The target is the bacterial type II secretion system chaperone protein (Type_III_yscG) from Shewanella.

Target sequence: MKIETKKLLAELAMIAIGQHQYSQAESIAASLSSDSQFTEIVASIRSLSLMNRGQYQAALDLLEPLALEHQDLICFTVLCADELGLATKLDFWLAKAAQSSSQSLQAFATSYQAP

Starting nanobody, numbered sequentially along its chain: EVQLVESGGGVVQPGGSLRLSCAASGFIISSRAMYWYRQAAGIERELIASIRRSGRTGYVDSVKGRFTISRDNSENTMYLQMNSLRAEDTGLYYCAKAEYFVSIGGGVYDRIDYWGQGTLVTVSS

Computed backbone of the complex, before any changes:
């Protein structure tokens, strides 16, 4: 499968989650999971799917082993910690987002302090 | 069917107070993030306050210290206590319910699918 096709599938998985089609999103994530270039996006799909089903602790458990090395996952750890009421973890991951080299993630951290 | 009904708006002088209510039906109000938005004439609707499922609250800088969001789970109702009101607070106030999360550009955000009809707040001398 070409890398451009895999990128399109990842986008479709995110759309599927927004339409409550979680089994379809997981099928896509599974098909991508053998490609190490897609480790971060597979974790994103799976965590977003779990979060939208209210399974925040399962999402956080999946995310935390990866988030220090895959900074684009940090936004999901922030929201999961927040929804779980884990104030210390929330502060930790917000600080990581604000200190990251990613301007998009820094912007997320800044806007997250606003409602 | 999900419904949100705001009430408590009115006319008040600067420095005054109002308490807005958002009565929810069709879901348990503590099961989702809930929001207050306001819309002044000629501008886009702006988020001003939030309460998470966990109970954590957030406010935009312009209302911090003056507005307090809360909820009463036994009445399935969210509130916005507005103190020290200013002319700039005039607008239509909406409550909103988060439905699901979306991932955009390295961030994750609530998507709002349910809105009330709004309650008008006028701050005038």
């Amino acid at each position: 499968m070409k890398i451009e096709t895999k990128k399109l599938l990842a986008e479709l998985a995110m759309i599927a989650i927004g339409q409550h089609q979680y089994s379809q999103a997981e099928s896509i994530a599974a098909s991508l999971s053998s490609d190490s270039q897609f480790t971060e996006i597979v974790a994103s799909i799976r965590s977003l799917s779990l979060m939208n089903r209210g399974q925040y602790q399962a999402a956080l458990d999946l995310l935390e082993p990866l988030a220090l090395e895959h900074q684009d996952l940090i936004c999901f750890t922030v929201l999961c910690a927040d929804e779980l009421g884990l104030a210390t973890k929330l502060d930790f991951w917000l600080a990581k987002a604000a200190q990251s080299s990613s301007q998009s993630l820094q912007a997320f951290a800044t806007s997250y302090q606003a409602p | 069917e999900v419904q949100l009904v705001e009430s408590g708006g009115g006319v008040v002088q600067p420095g005054g107070s109002l308490r807005l209510s958002c009565a929810a039906s069709g879901f348990i109000i503590s099961s989702r993030a809930m929001y207050w938005y306001r819309q002044a004439a000629g501008i886009e609707r702006e988020l001003i306050a939030s309460i998470r499922r966990s109970g954590r609250t957030g406010y935009v800088d312009s209302v911090k210290g003056r507005f307090t969001i809360s909820r009463d789970n036994s009445e399935n109702t969210m509130y916005l206590q507005m103190n020290s009101l200013r002319a700039e607070d005039t607008g239509l106030y909406y409550c909103a319910k988060a439905e699901y999360f979306v991932s955009i550009g390295g961030g994750v955000y609530d998507r709002i699918d349910y809105w009330g009809q709004g309650t008008l707040v006028t701050v005038s001398s």

All structures and binding changes here are computed predictions, not measurements.

Trial 1. Could the nanobody mutations F101→M + G105→T weaken the interaction with the target?

Prediction: Yes, they likely weaken it greatly, so the starting design remains the template, the best so far. In CDR3, F101 rests against target M51, N52, Y56 and L79, while G105 only grazes target S104. The variant cannot be placed reliably. Losing the broad ring may be responsible, as may losing glycine's flexibility.

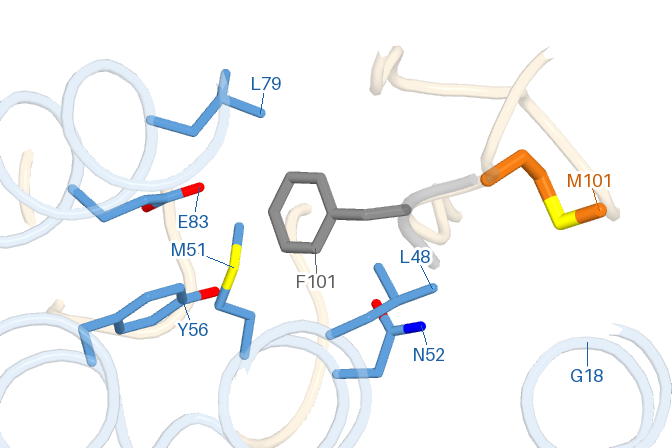
F101→M near target M51, N52, Y56 and L79, with the old side chain gray, the new one orange and target residues blue. Here and below, any dashes link polar atoms that lie close in one sampled model; some don't hold up in repeat predictions, and the text doesn't count them.

Trial 2. Is R52→Y + R56→P tolerated without loss of affinity?

Prediction: No, a large loss is expected. Both CDR2 arginines form salt bridges with target D82, and R52 also pairs with target E83. No dependable complex emerges. Neutral replacements cannot complement this acidic patch, and proline may also distort the loop.

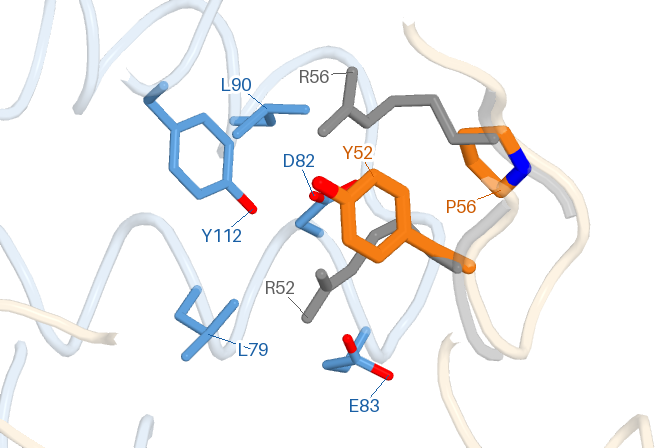
R52→Y + R56→P, overlaid on the template's pose, near target D82, E83 and L90.

Trial 3. How does G107→Y + V108→M compare with the template in affinity?

Prediction: It should fall far short. Binder G107 brushes target C75 and F108, while binder V108 nestles among target C75, F76, L79 and F108. The variant's placement is uncertain, but two larger side chains plausibly crowd this close-fitting stretch.

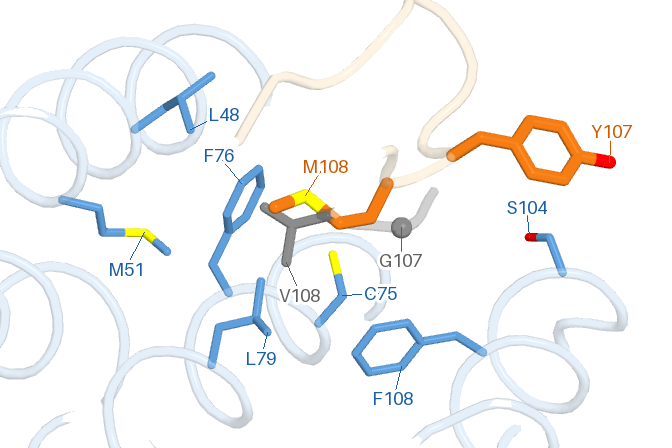
G107→Y + V108→M near target C75, F76, L79 and F108.

Trial 4. What does Y59→R + F101→I do to binding?

Prediction: It likely weakens binding sharply, leaving no trustworthy arrangement. Binder Y59 only skims target P115, so suspicion falls more on position 101. Isoleucine branches close to the backbone and may fit poorly where the ring meets target M51, Y56 and L79.

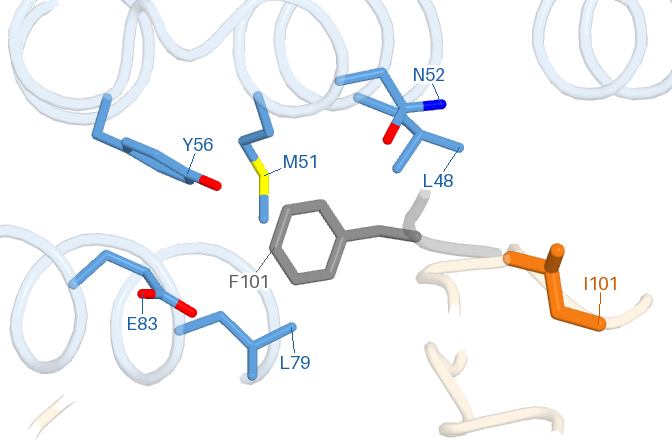
F101→I near target M51, N52, Y56 and L79.

Trial 5. Could F101→L + S103→Y + Y109→F weaken the interaction?

Prediction: Unlikely; it should strengthen it, and this variant becomes the template. Binder Y103 reaches target M14, C75 and F76, where serine meets only F76. L101 covers less than phenylalanine but retains target M51, L79 and its backbone hydrogen bond to N52. F109 still lies against target F108, and binder R53 trades a hydrogen bond to target E83's backbone for packing. The added hydrophobic coverage at 103 may outweigh the loss at 101.

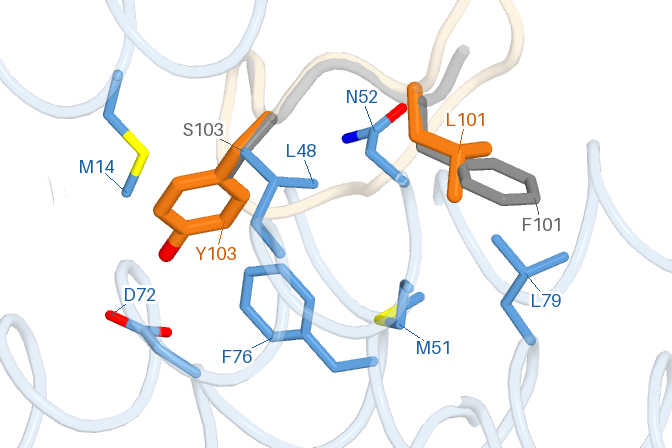
F101→L + S103→Y near target M14, M51, F76 and L79.

Trial 6. Is R53→Y + S54→K tolerated without loss of affinity?

Prediction: No, modelled affinity drops. Binder Y53 preserves packing with target Y56 and E83 but loses the backbone hydrogen bond to E83. K54 leans on target L84, giving up serine's bond to the backbone of target D82, and binder V60 leaves target P115. Packing seems a poor substitute for these polar links.

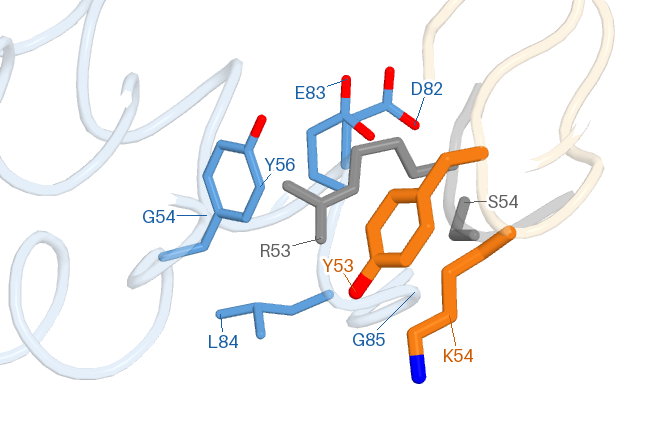
R53→Y + S54→K near target Y56, D82, E83 and L84.

Trial 7. How does the affinity of L101→I + V108→I compare with the template's?

Prediction: It is expected to be far lower, with no reliable docking. In the template, L101 contacts target M51 and L79, and V108 sits against target C75, F76, L79 and F108. Both mutations preserve hydrophobicity, which suggests that side-chain shape matters at one or both sites.

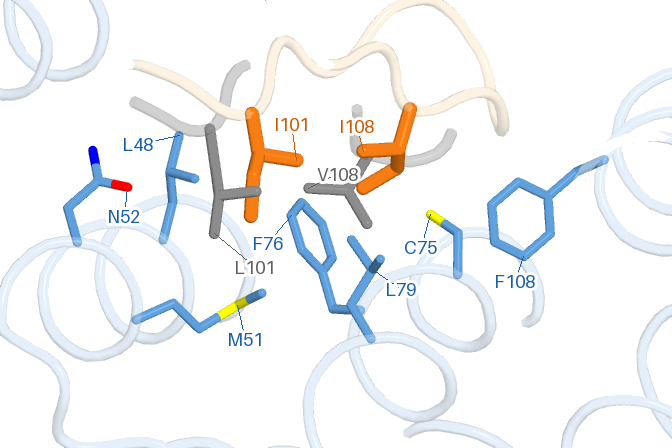
L101→I + V108→I near target M51, C75, F76 and L79.

Trial 8. What does T57→A + Y100→M do to binding?

Prediction: It should strengthen binding, and both mutations are carried forward. Binder Y100 packs only against target G18, whereas flexible M100 also reaches target H20 and N52. Binder position 57 has no lasting contact either way, and R56 slips off target L90. Methionine's wider fit is the likelier cause, though an indirect effect of alanine is possible.

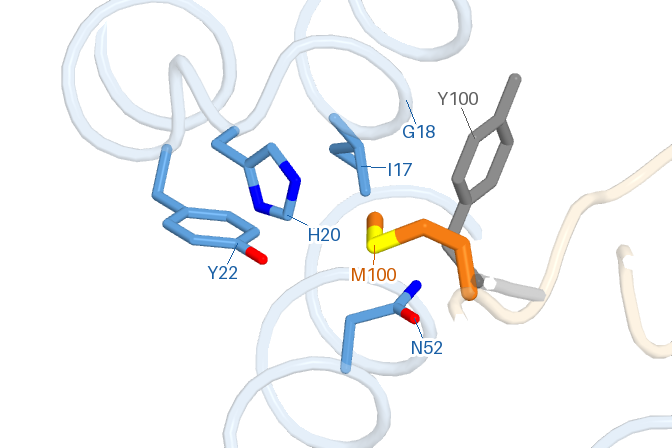
Y100→M near target G18, H20 and N52.

Trial 9. Could L101→F + F109→Y weaken the interaction?

Prediction: Unlikely; it should strengthen it, making this the new template. Binder F101 keeps leucine's contacts and adds packing against target N52, Y56 and E83. Y109 engages target F108, which F109 no longer holds steadily in the preceding template. These restored rings appear to outweigh the loss of binder R53's backbone hydrogen bond to target E83.

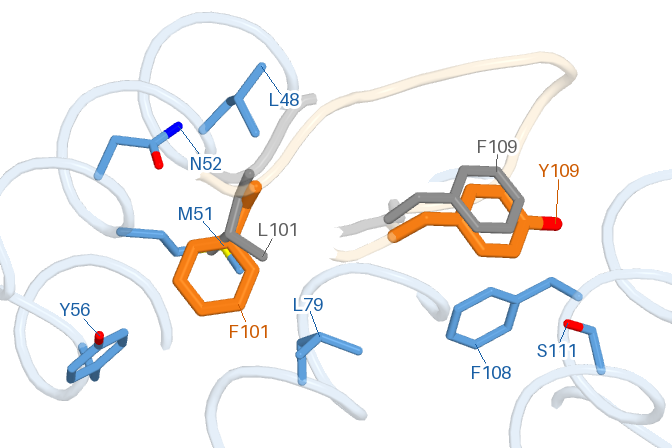
L101→F + F109→Y near target M51, N52, Y56 and F108.

Trial 10. Is R32→N + S54→Y tolerated without loss of affinity?

Prediction: No, computed affinity falls. Binder position 32, in CDR1, makes no stable contact before or after. Y54 spreads over target E83, L84 and G85 but forfeits the hydrogen bond to target D82's backbone. Binder E99 gains a bond to target H20, apparently without compensating. As in trial 6, small serine seems better suited to this helix end.

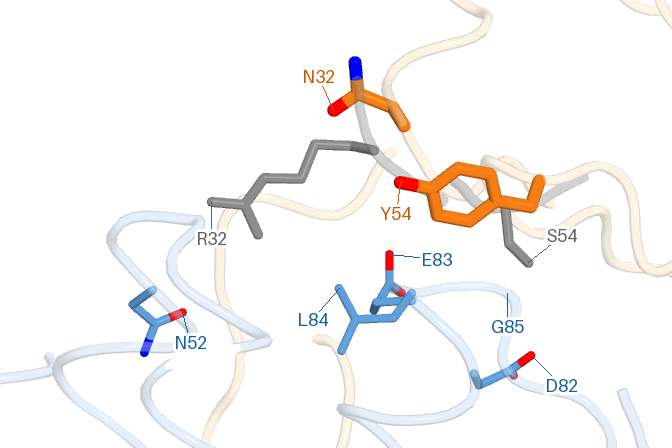
R32→N + S54→Y near target N52, D82, E83, L84 and G85.

Trial 11. How does S50→F + R53→Y + F101→W compare with the template in affinity?

Prediction: It likely falls far short. Binder F50 loses serine's contact with target P115, and Y53 loses arginine's salt bridge to target E83 and packing against Y56. Binder Y109 also leaves target F108. W101 keeps phenylalanine's contacts and adds a hydrogen bond to target Y56, and CDR2 gains contacts around target E83 and L84. The losses presumably dominate, so tryptophan itself cannot be judged.

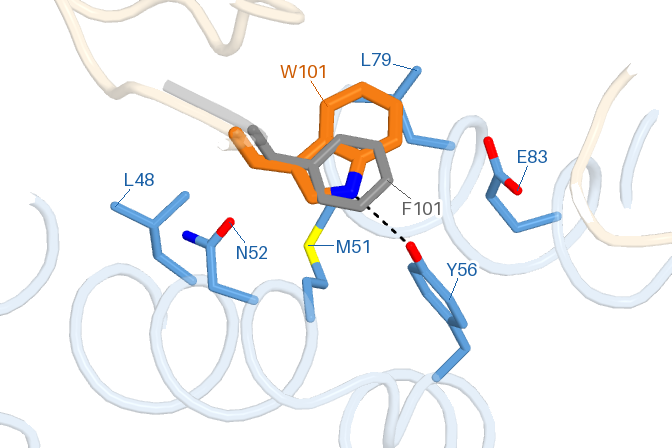
F101→W near target M51, N52, Y56 and E83.

Trial 12. What does R52→S + Y103→H + G107→T do to binding?

Prediction: It should weaken binding severely, and no convincing complex forms. Serine cannot reproduce binder R52's salt bridges to target D82 and E83. Histidine offers a smaller, more polar ring to target M14, C75 and F76, while threonine adds bulk near target C75 and F108. Any of these could contribute.

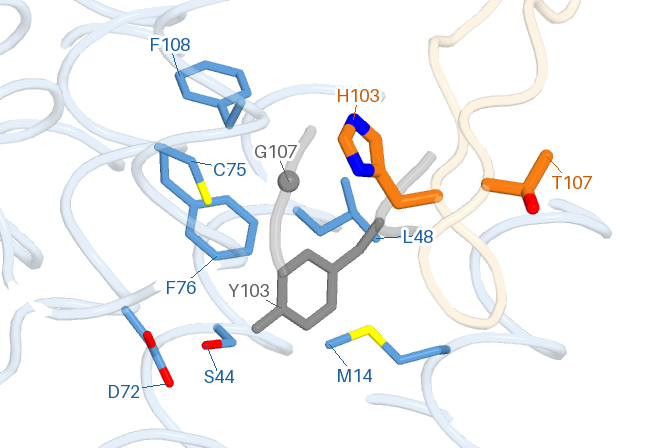
Y103→H + G107→T, overlaid on the template's pose, near target M14, C75, F76 and F108.

Trial 13. Could R56→W + G105→N + V108→M weaken the interaction?

Prediction: Yes, it likely weakens it greatly, leaving the binding geometry unresolved. Tryptophan removes the charge that pairs binder R56 with target D82, and asparagine may restrict the loop near target S104. Methionine, as in trial 3, may be too long for valine's place against target C75 and F76.

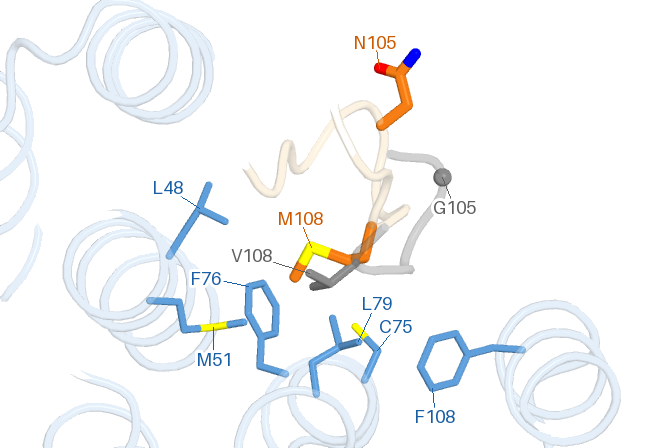
G105→N + V108→M near target C75, F76, L79 and F108.

Trial 14. Is F101→M + V108→Y + Y109→L tolerated without loss of affinity?

Prediction: No, a steep loss is expected, with no settled orientation. The binder gives up the rings facing target M51, Y56 and F108, and gains one where compact valine meets target C75 and F76. Hydrophobic bulk apparently has to be distributed to match the surface.

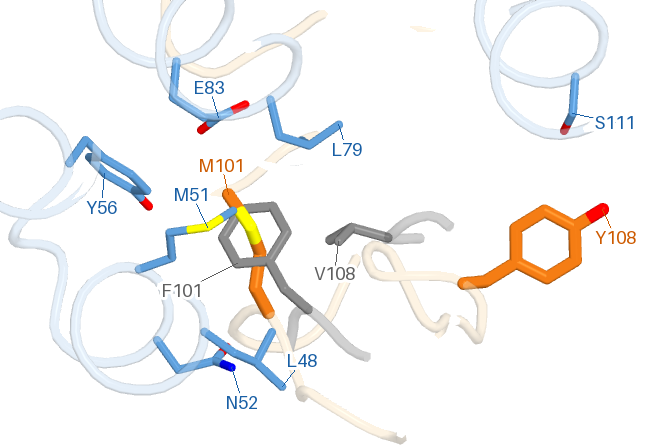
F101→M + V108→Y, overlaid on the template's pose, near target M51, Y56 and L79.

Trial 15. Where does R56→T + V108→G + Y109→V stand against the template in affinity?

Prediction: It should stand far below it. Binder T56 loses the salt bridge to target D82, and G108 scarcely reaches target C75. The nanobody shifts, with V109 taking over target C75 and F76 instead of meeting F108. Binder A33 and Y35 pick up target E83, but R52 loses its salt bridge there and R53 leaves target Y56. Refilling the vacated hydrophobic site may pull CDR2 out of register.

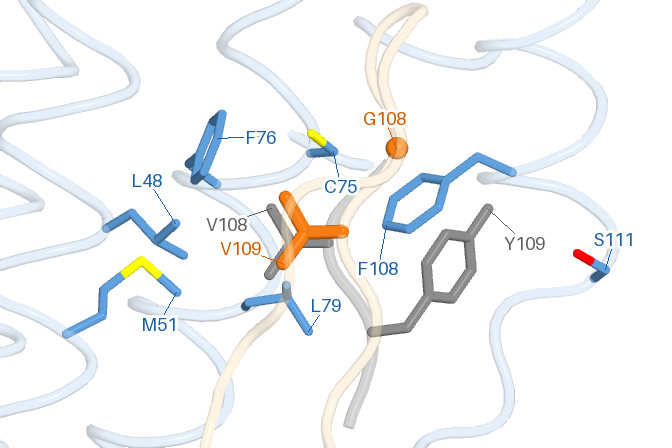
V108→G + Y109→V near target C75, F76, L79 and F108.

Trial 16. What does F101→L + G107→L do to binding?

Prediction: It likely weakens binding. Binder L101 keeps its backbone bond to target N52 but packs only against M51. L107 gains packing with target C75 and F108, yet binder Y109 loses that same F108 and V60 loses target P115. The added leucine may merely displace a neighbor while coverage at 101 shrinks.

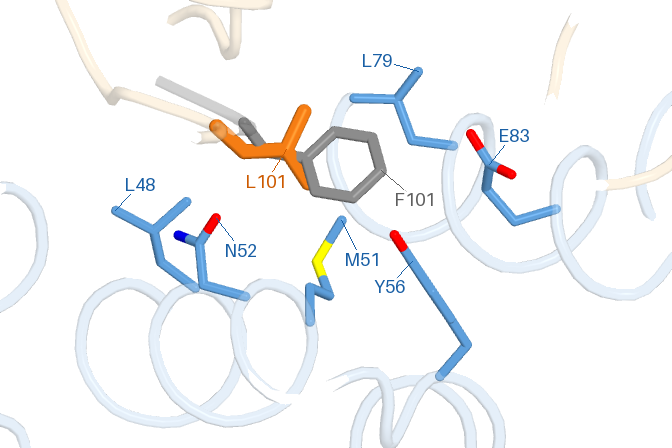
F101→L near target M51, N52, Y56 and L79.

Trial 17. Could Y59→A + Y103→F weaken the interaction?

Prediction: Unlikely; it should stay similar, and the template is kept. Binder F103 covers target M14, C75 and F76 just as tyrosine does, suggesting that the ring matters more than its hydroxyl. Binder position 59 only grazes target P115 with either side chain.

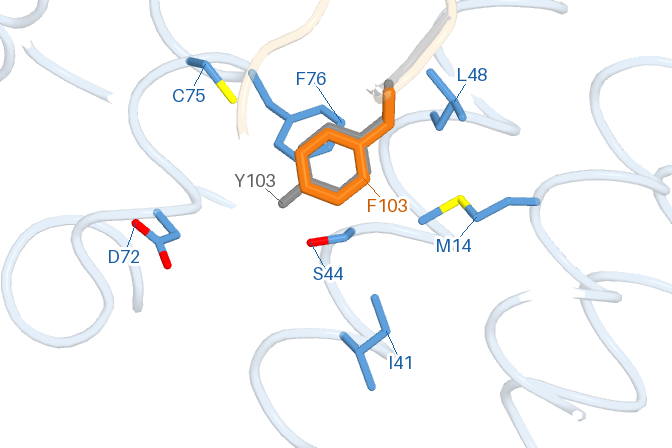
Y103→F near target M14, C75 and F76.

Trial 18. Is M100→K + F101→Y tolerated without loss of affinity?

Prediction: No, modelled affinity drops sharply, and the variant cannot be positioned with confidence. Lysine brings a charge to methionine's site beside target G18, H20 and N52. Tyrosine adds a hydroxyl to a ring surrounded by target M51, Y56 and L79. Burying either polar group could be costly.

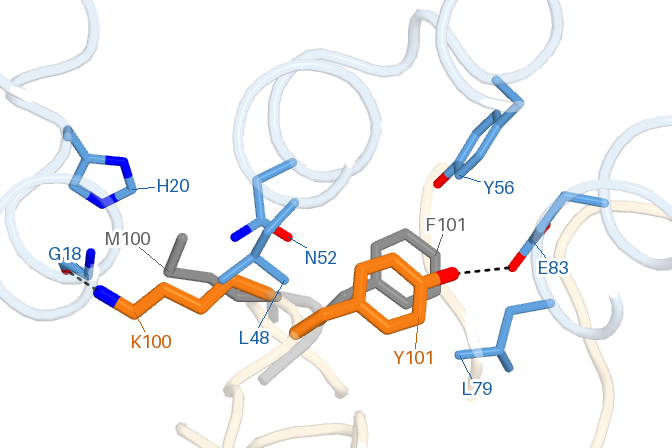
M100→K + F101→Y near target G18, H20, N52, Y56 and L79.

Trial 19. How does S54→R + F101→S compare with the template in affinity?

Prediction: It should fall far short. Binder S101 retains the backbone bond to target N52 but none of the ring's packing. R54 touches target E83 and G85 instead of bonding to D82's backbone. Binder R52 also loses its salt bridge to target D82, R53 leaves target Y56, and L47 leaves target P115. The backbone bond at 101 seems insufficient without a substantial side chain.

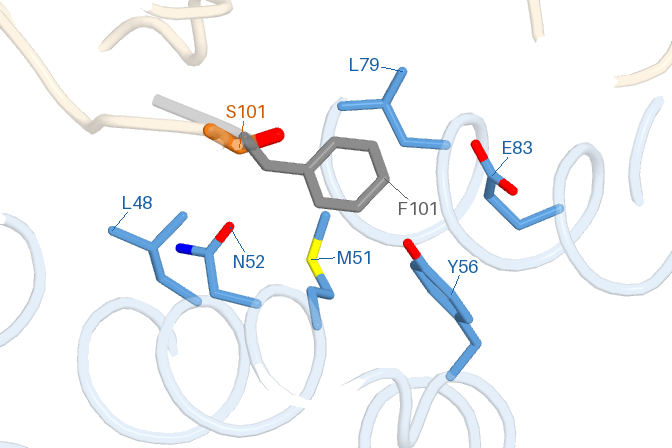
F101→S near target M51, N52, Y56 and L79.

The best design overall is the variant from trial 9, which differs from the start by T57→A + Y100→M + S103→Y. It is predicted to bind far better than the start, with moderate confidence in its modelled interface.

Final sequence: EVQLVESGGGVVQPGGSLRLSCAASGFIISSRAMYWYRQAAGIERELIASIRRSGRAGYVDSVKGRFTISRDNSENTMYLQMNSLRAEDTGLYYCAKAEMFVYIGGGVYDRIDYWGQGTLVTVSS

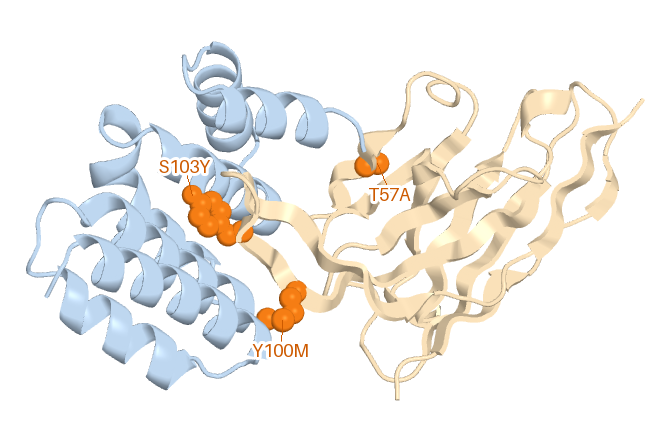
The final complex, with the target pale blue, the binder pale orange and side chains that differ from the start as orange spheres.

The predictions favor a binder that combines closely fitted hydrophobic packing from CDR3 with positive charge from CDR2. Because every trial combines mutations, preferences at single positions are inferences.

In CDR3, they favor phenylalanine at 101 against target M51, N52, Y56 and L79, with leucine a workable second choice. Position 103 suits tyrosine or phenylalanine over target M14, C75 and F76. Flexible M100 fits beside target G18 and H20, compact V108 against target C75 and F76, and Y109 against target F108.

In CDR2, they favor arginines at 52, 53 and 56 around target D82 and E83, with serine at 54 bonding to the target backbone. Binder L47, S50 and V60 add packing against target P115.

The changes to avoid, on these predictions, are removing those arginines, enlarging S54, replacing the glycines at 105 and 107, resizing V108, and putting isoleucine, methionine or a polar side chain at 101.